Recognition of a BrnT family toxin by an antibody Fv

The target is a BrnT family toxin from an unclassified Sphingobium, possibly one domain of the full protein. Its site combines a helix rich in charged residues with neighbouring strands that mix hydrophobic and polar side chains.

The target sequence is: MRIEYDPSKRQKTLDARGLDFESIVMMFDRFHLIRTDERKDYGEVRYIMLGLLDERPVICVWTPRGDAIRVISMRIADDDEREIYWRELDRSR

The starting Fv is: VH: EVQLVESGGGLVQPGGSLRLSCAASEFAISLNAMSWVRQAPGKGLEWVSVIKINGHTYYADSVKGRFTISRDSSKNTLYLQMNSLRAEDTAVYYCARDDFFLHIDYWGQGTLVTVSS VL: DIQMTQPPSPLFASVGDRVTITCRASQSVKRDLAWYQQKPGKAPKLLIYKASKLYSGVPSRFSGSGSETEFTLTISSLQPDDFATYYCQQIFDRPPTFGQGTKVEIK

Computed backbone of the complex, before any changes:
Amino acid sequence: MRIEYDPSKRQKTLDARGLDFESIVMMFDRFHLIRTDERKDYGEVRYIMLGLLDERPVICVWTPRGDAIRVISMRIADDDEREIYWRELDRSR
Amino acid sequence: EVQLVESGGGLVQPGGSLRLSCAASEFAISLNAMSWVRQAPGKGLEWVSVIKINGHTYYADSVKGRFTISRDSSKNTLYLQMNSLRAEDTAVYYCARDDFFLHIDYWGQGTLVTVSS
Amino acid sequence: DIQMTQPPSPLFASVGDRVTITCRASQSVKRDLAWYQQKPGKAPKLLIYKASKLYSGVPSRFSGSGSETEFTLTISSLQPDDFATYYCQQIFDRPPTFGQGTKVEIK
């Protein structure tokens, strides 16, 4: 799987939040939840993923690009999102 | 825009069977949990069944063993097979997108099932 | 099962009123509670999720509060479009049960 992104945005996110866009591959290997990003019409299909990095729940927005994916943004999950992550993981067992 | 369109409702005798369908558009049903919720005439909402993203299914006790929820990802369609129908199953049946974060964020228009002699 | 209790219907109100609808859970559901609006002959619509978060496109006169066992839906200034039935639903535990609904009717 190839990972695409804006290199400037990747570096800003890494500096500000300690999150690396390249780490999205690890999120796919752990329990994760995905929904379509319908907050507005982006002219493309975007997805919101709630997953896990370094044992912390993380929100990642991404979009398909052929056989690659483009990472749009990444942030630490808030308290409500973390609660959902652990609840849904428990339910999946 | 997300759309859910139910079909397959109608009049059926007690002990009969019906299969409800729900055609989804503008999202892939395999990426969401999908639910059926029903509403008897003049009554409140009652959750019926869910199929989770991983394919696991769950049912209300009142329908367990009689109803089967399923999906066909190639047709982007959710189903509810209803067997051994009873008068108390009479309701409008709603197809629902069950988002892990927002709860039920989209509902279909509903399809009426009437179970009567 | 977790029972969700709403006040008896109907609740009578006038345009411009502040309307408060309550929902009580038989045990803690934390903040795993949603509010829906339903008009006659129509499917329900999501208003509030996670007890207090406003769903996209819902007017800001709607708000939700509460946690654990006691929850409220508030309409700060009732509009003609707001005469409807309101349901709460817990999704903390299976089965995800609804309240019986509270119908808001014109006084």
């Amino acid at each position: 799987m190839r990972i695409e992104y804006d290199p400037s945005k990747r570096q800003k996110t890494l500096d500000a939040r300690g999150l690396d866009f390249e780490s999205i591959v690890m999120m796919f290997d752990r329990f994760h939840l995905i929904r379509t990003d319908e907050r507005k019409d982006y002219g493309e299909v975007r997805y919101i993923m709630l997953g896990l990095l370094d044992e912390r729940p993380v929100i990642c927005v991404w979009t398909p690009r052929g056989d690659a994916i483009r990472v749009i943004s990444m942030r630490i999950a808030d308290d409500d999102e973390r609660e959902i992550y652990w609840r849904e993981l428990d339910r999946s067992r | 825009e997300v759309q859910l369109v139910e079909s397959g409702g109608g009049l059926v005798q007690p002990g009969g069977s019906l299969r409800l369908s729900c055609a989804a558009s503008e999202f892939a049903i395999s990426l969401n949990a999908m639910s059926w919720v029903r509403q008897a005439p003049g009554k409140g909402l009652e959750w019926v069944s869910v199929i989770k993203i991983n394919g696991h299914t769950y049912y209300a006790d009142s329908v367990k063993g009689r109803f089967t929820i399923s999906r066909d990802s190639s047709k982007n369609t959710l189903y509810l097979q209803m067997n051994s129908l009873r008068a108390e199953d009479t309701a409008v049946y709603y197809c629902a997108r069950d988002d892990f974060f927002l709860h039920i964020d989209y509902w279909g228009q509903g399809t009426l099932v009437t179970v009567s002699s | 099962d977790i029972q969700m209790t709403q006040p008896p219907s109907p609740l009578f109100a006038s345009v411009g009123d502040r309307v408060t609808i309550t929902c009580r859970a038989s045990q803690s559901v934390k903040r795993d509670l949603a509010w829906y609006q339903q008009k006659p002959g129509k499917a329900p619509k999501l208003l509030i999720y996670k007890a207090s978060k406003l769903y996209s496109g819902v007017p800001s006169r709607f708000s939700g509060s509460g946690s654990e066992t006691e929850f409220t839906l508030t309409i700060s200034s009732l509009q003609p479009d707001d005469f409807a039935t309101y349901y709460c639903q817990q999704i903390f535990d299976r089965p995800p049960t609804f309240g019986q609904g509270t119908k808001v009717e014109i006084k």

Numbering runs sequentially along each chain rather than by an antibody convention. All structures and outcomes here are computed, and none is measured in an assay. Each design applies one or more substitutions to the working design, the best found so far, and is compared with it.

The first design makes heavy-chain L102G in CDR-H3, where the leucine only grazes target R35. The predicted verdict is a loss, and no reliable pose emerges. So marginal a contact hardly explains this; glycine may instead loosen a loop whose adjacent residues lie against the target.

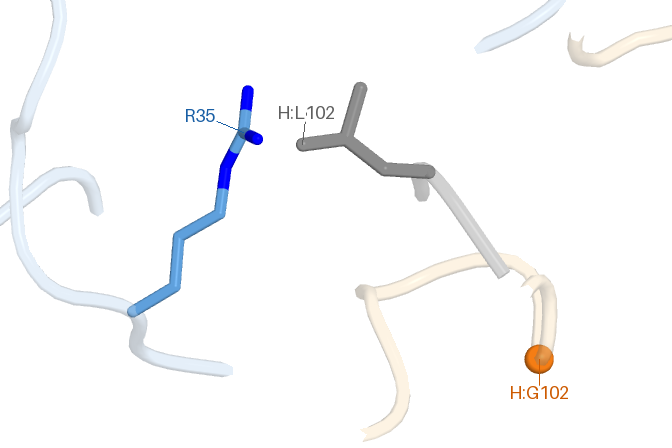
Heavy-chain L102G is laid onto the earlier pose, with the old side chain in gray, the new residue in orange and target R35 in blue. Dashes in these pictures mark polar contacts in a single prediction; the text counts only contacts that most of the models share.

Light-chain K30R exchanges a CDR-L1 lysine that has no lasting contact with the target. After it, the binder is predicted to hold on about as tightly as the working design, which is retained. The arginine finds no steady partner either. Elsewhere, light-chain R94 gains a hydrogen bond to the backbone of target R91, while light-chain K53 loses its salt bridge to target D78. Keeping the same charge at an unengaged position probably changes little.

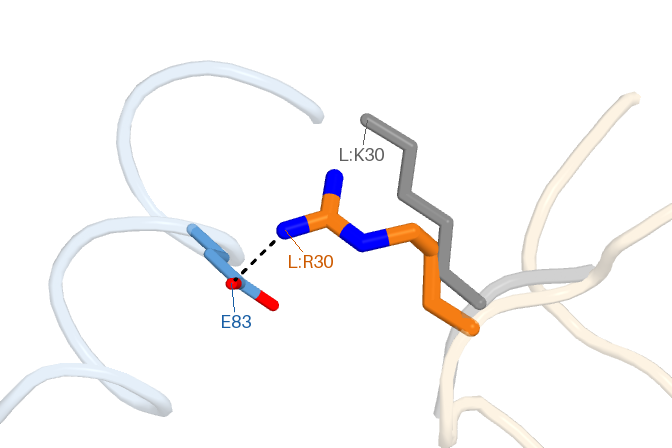
Light-chain K30R is shown with target E83.

The next design combines heavy-chain L31P with light-chain D32A. The CDR-H1 leucine rests against target Y47, and the CDR-L1 aspartate forms a salt bridge with target R87 while lying near the like charge of target E83. Predicted binding is diminished, and the Fv cannot be placed with confidence. Proline restricts the backbone and alanine removes an ion pair, so either could be responsible.

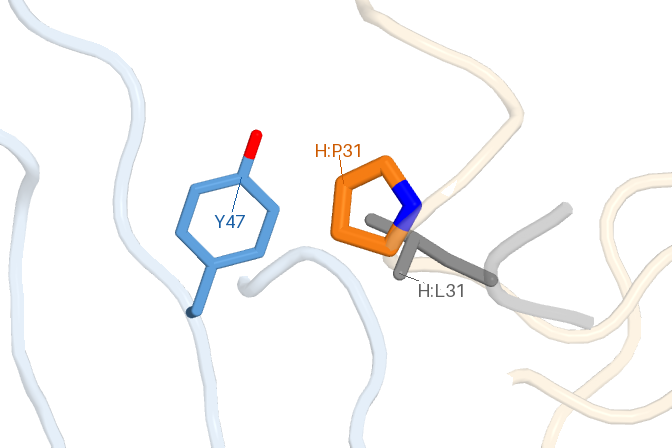
Heavy-chain L31P is shown with target Y47.

Heavy-chain F101L replaces a CDR-H3 ring that lies against target R35, E81 and I84. The computed result is a loss, with no dependable pose. Leucine remains hydrophobic but is smaller and lacks a flat face, which suggests that greasiness alone does not satisfy this surface.

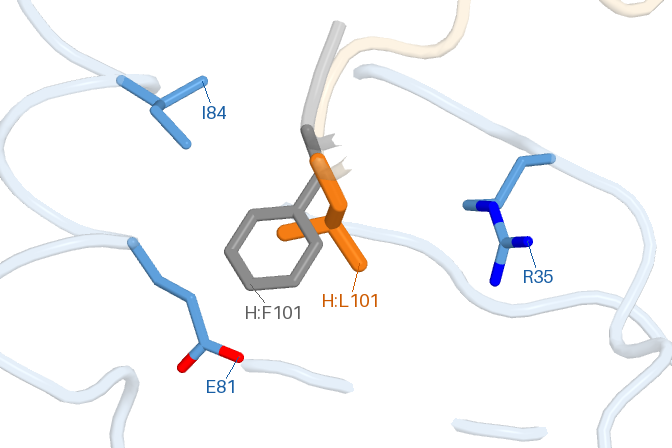
Heavy-chain F101L is shown with target R35, E81 and I84.

Light-chain D32S alters only the aspartate that sits between target E83 and R87. The modelled grip is looser than that of the working design, and the binding mode is uncertain. Serine removes both a repulsion and an attraction, and the bridge to R87 appears to matter more.

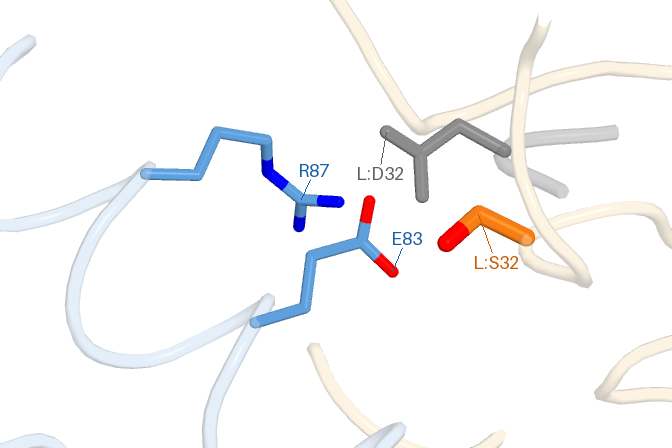
Light-chain D32S is shown with target E83 and R87.

Heavy-chain F100G removes a CDR-H3 side chain that touches target L33, I34, R35, L50 and I84, from a residue that also makes a backbone hydrogen bond with target R87. Binding is predicted to weaken, and no convincing complex forms. Glycine presumably leaves this largely hydrophobic patch uncovered and makes the loop more flexible as well.

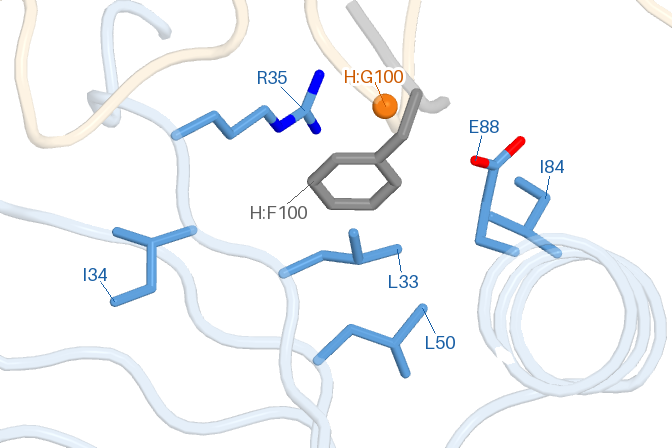
Heavy-chain F100G is shown with target L33, I34, R35, L50, I84 and E88.

Heavy-chain L31Y changes the CDR-H1 leucine whose one partner is target Y47. The prediction is a large gain, and this becomes the working design. Tyrosine keeps that contact and extends to target I34 and W62. Around it, heavy-chain A28 gains a backbone hydrogen bond with target Y47, heavy-chain N32 bonds to target T36, and heavy-chain I53 meets target H32. Heavy-chain F100 gives up its contacts with target I84 and R87. The broad ring probably fills an aromatic and aliphatic surface that leucine only partly covers, reseating the nearby loops.

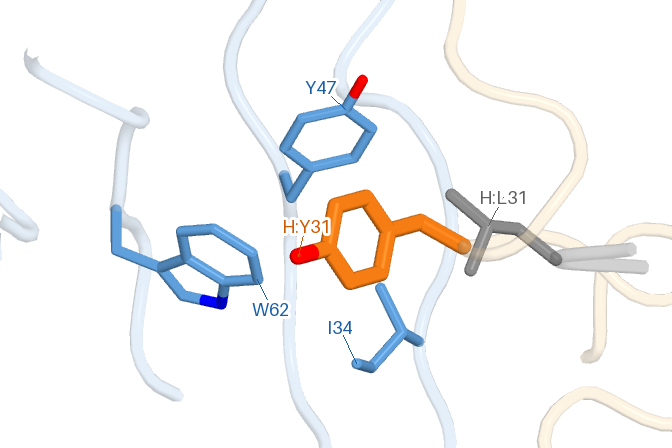
Heavy-chain L31Y is shown with target I34, Y47 and W62.

With the tyrosine in place, heavy-chain H103F changes a CDR-H3 histidine that makes no steady target contact. The binder is expected to hold on far more loosely. Phenylalanine does not engage the target either, but the interface shifts. Heavy-chain N32 and I53 lose their new partners and heavy-chain F101 leaves target R35, although heavy-chain H56 and Y58 gain bonds to the target backbone. The effect seems indirect, perhaps because the polar histidine helps to shape the loop.

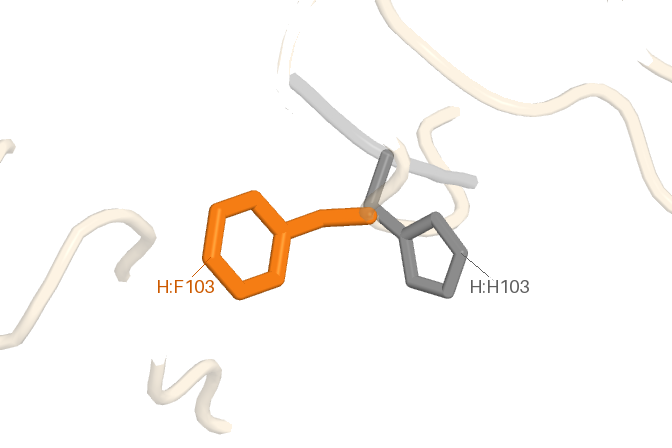
Heavy-chain H103F is shown, with no target residue near enough to be drawn.

Heavy-chain R97K is paired with light-chain K50N. The CDR-H3 arginine lies against target E38 in a salt bridge. The CDR-L2 lysine touches target D80 and bridges to target E83, close to the like charge of target R87. Predicted binding is greatly diminished. The new lysine bonds to target T36 instead of E38, heavy-chain N32 loses its hold on that threonine, and the asparagine has no stable partner. The loss of two salt bridges is a plausible cause, though their shares cannot be separated.

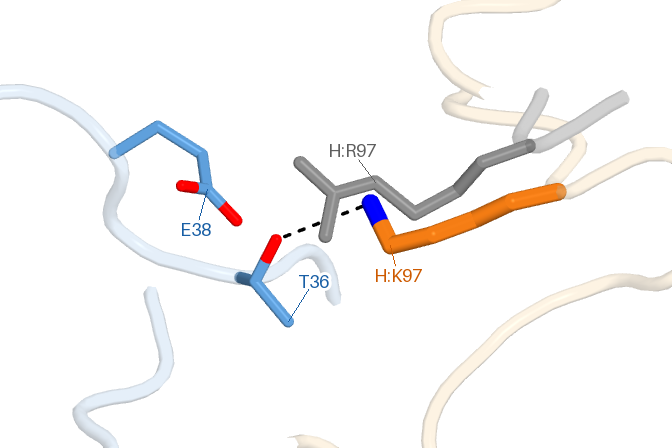
Heavy-chain R97K is shown with target T36 and E38.

Heavy-chain L102E and light-chain D32S together replace the leucine that brushes target R35 and the aspartate paired with target R87. The computed verdict is a large loss, without a trustworthy pose. The serine was already unfavourable by itself in the starting Fv, so the glutamate cannot be judged separately, but any attraction it has for R35 evidently fails to compensate.

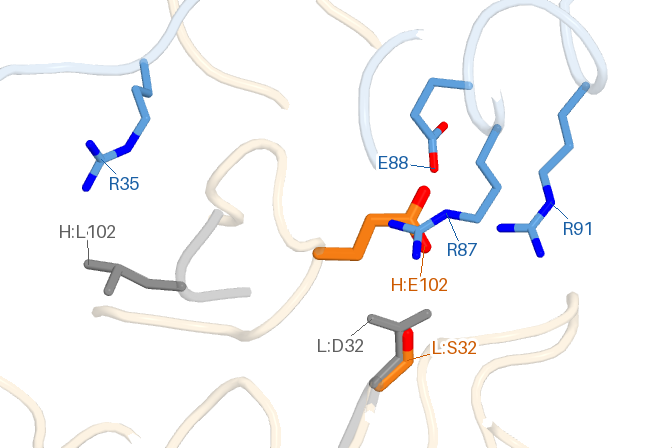
Heavy-chain L102E and light-chain D32S are laid onto the earlier pose, with target R35, R87, E88 and R91.

Heavy-chain N32T/F101W changes the asparagine that hydrogen-bonds to target T36, including its backbone, and the phenylalanine now resting on target R35 and I84. The predicted hold is looser than that of the working design. Threonine loses those bonds and only skims target I34. Tryptophan keeps the ring's contacts and adds target D80 and E81, while light-chain K50 loses both D80 and its bridge to E83. The larger ring may displace that lysine, although the missing asparagine bonds could equally account for the result.

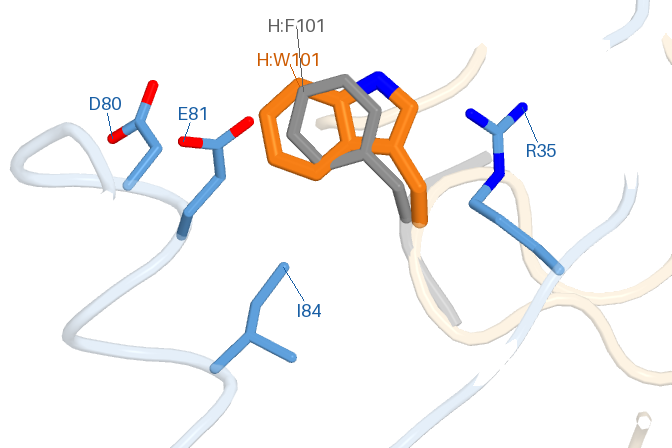
Heavy-chain F101W is shown with target R35, D80, E81 and I84.

Heavy-chain R97L/F100Y alters the arginine paired with target E38 and the ring set against target L33, I34, R35 and L50. Modelled binding falls sharply, and the placement of the Fv is unresolved. Leucine cannot make the salt bridge, and tyrosine brings a hydroxyl to a mostly nonpolar patch. Either may be costly, and neither is tested alone.

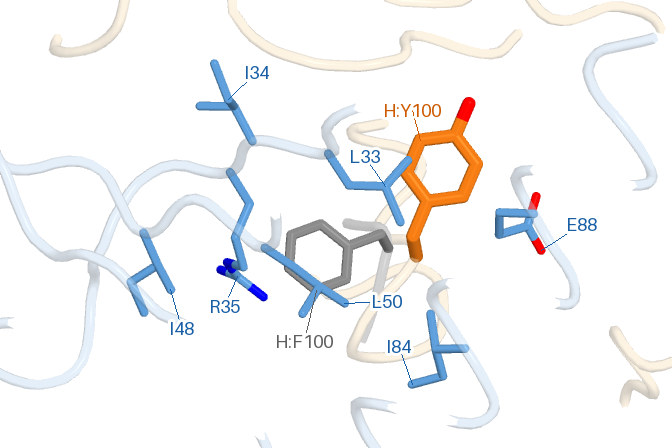
Heavy-chain F100Y is shown with target L33, I34, R35, I48, L50, I84 and E88.

Light-chain R94Y replaces a CDR-L3 arginine that lies at the edge of contact with target R91. The predicted verdict is neutral, so the substitution is not carried forward. Tyrosine makes no steady contact. Heavy-chain Y58 and light-chain I91 gain hydrogen bonds with target R91, while heavy-chain A28 loses its bond with target Y47. These changes may roughly cancel.

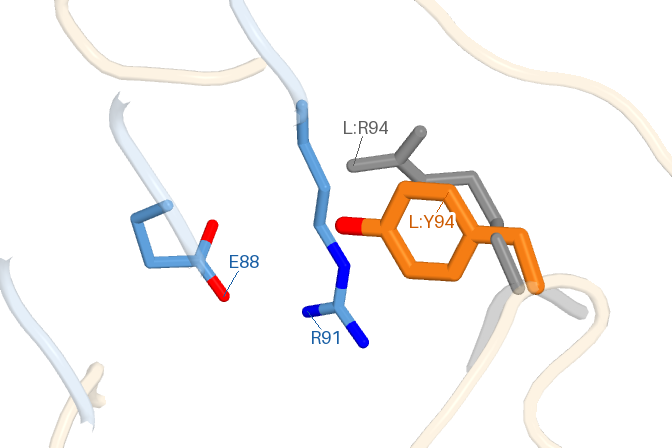
Light-chain R94Y is shown with target E88 and R91.

Heavy-chain A28G/Y31L changes the alanine whose backbone bonds to target Y47 and restores leucine in place of the tyrosine spanning target I34, Y47 and W62. The binder is predicted to hold on much more loosely, with no reliable pose. Undoing the earlier large gain may be explanation enough, leaving the contribution of glycine unknown.

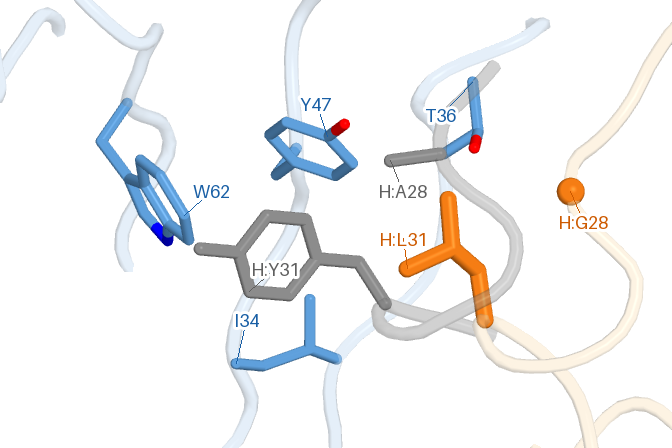
Heavy-chain A28G/Y31L is shown with target I34, T36, Y47 and W62.

Heavy-chain A28P changes the same CDR-H1 alanine beside target Y47 and leaves the tyrosine intact. Computed binding is greatly diminished, and no pose is well defined. Proline has no amide hydrogen to donate, but the backbone bond also disappears with light-chain R94Y at no net cost. Distortion of the loop that presents heavy-chain Y31 is therefore the likelier cause.

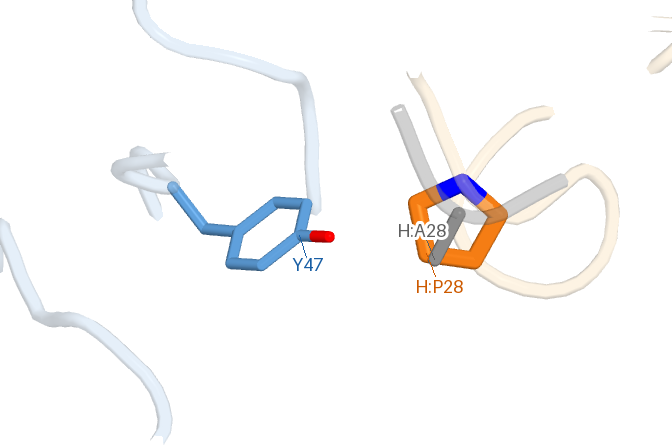
Heavy-chain A28P is shown with target Y47.

Heavy-chain H56K is combined with light-chain R94Y. The CDR-H2 histidine has no persistent target contact, and the arginine only brushes target R91. The prediction is a gain, and both substitutions enter the working design. Lysine lies against target S92 and hydrogen-bonds to its backbone, and tyrosine now rests on target R91. Heavy-chain Y58 again bonds to the R91 backbone, and heavy-chain A28 again loses its bond. The long lysine probably reaches carbonyls at the helix end that histidine does not hold. Since the tyrosine alone is neutral, the benefit appears to need the lysine, either by itself or in cooperation with the tyrosine.

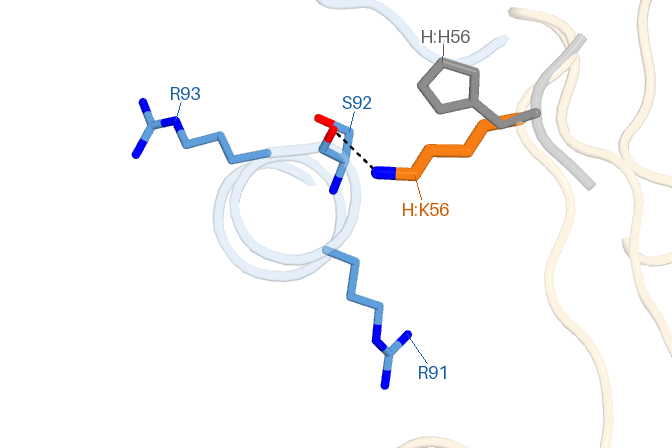
Heavy-chain H56K is shown with target R91, S92 and R93.

The best design overall thus carries heavy-chain L31Y/H56K and light-chain R94Y. It has a confidently modelled interface and is predicted to bind far better than the starting Fv.

Its sequence is: VH: EVQLVESGGGLVQPGGSLRLSCAASEFAISYNAMSWVRQAPGKGLEWVSVIKINGKTYYADSVKGRFTISRDSSKNTLYLQMNSLRAEDTAVYYCARDDFFLHIDYWGQGTLVTVSS VL: DIQMTQPPSPLFASVGDRVTITCRASQSVKRDLAWYQQKPGKAPKLLIYKASKLYSGVPSRFSGSGSETEFTLTISSLQPDDFATYYCQQIFDYPPTFGQGTKVEIK

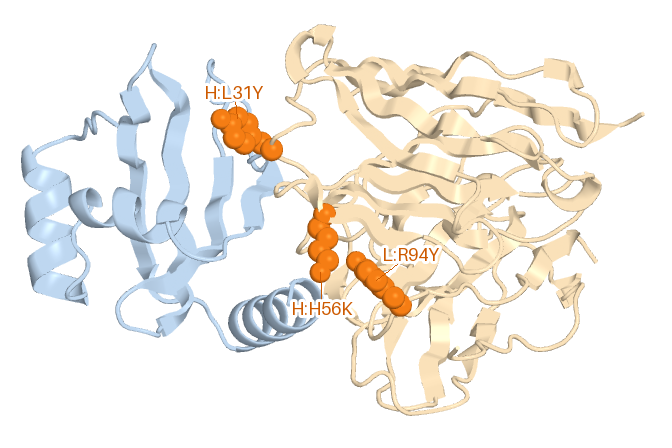
The final complex shows the target in pale blue and the binder in pale orange, with side chains that differ from the start as orange spheres.

For this target, the predictions favour an aromatic centre with polar contacts around it. Tyrosine at heavy-chain 31 covers target I34, Y47 and W62. Phenylalanine at heavy-chain 100 meets target L33, I34, R35 and L50, and another at heavy-chain 101 meets target R35 and I84. Heavy-chain N32 bonds to target T36, while lysine at heavy-chain 56, together with tyrosine at light-chain 94, engages the helix end at target R91 and S92.

The favoured designs also retain complementary charges: light-chain D32 against target R87, light-chain K50 against target E83, and heavy-chain R97 against target E38, although the last two are altered only in combinations. The salt bridges from heavy-chain K52 to target E88, heavy-chain D99 to target R35 and light-chain K53 to target D80 persist but are untested. The predictions argue against shrinking the central rings, neutralizing light-chain D32, and placing proline at heavy-chain 28, glycine at heavy-chain 102 or phenylalanine at heavy-chain 103. Residues that scarcely touch the target may still hold the binding loops in shape.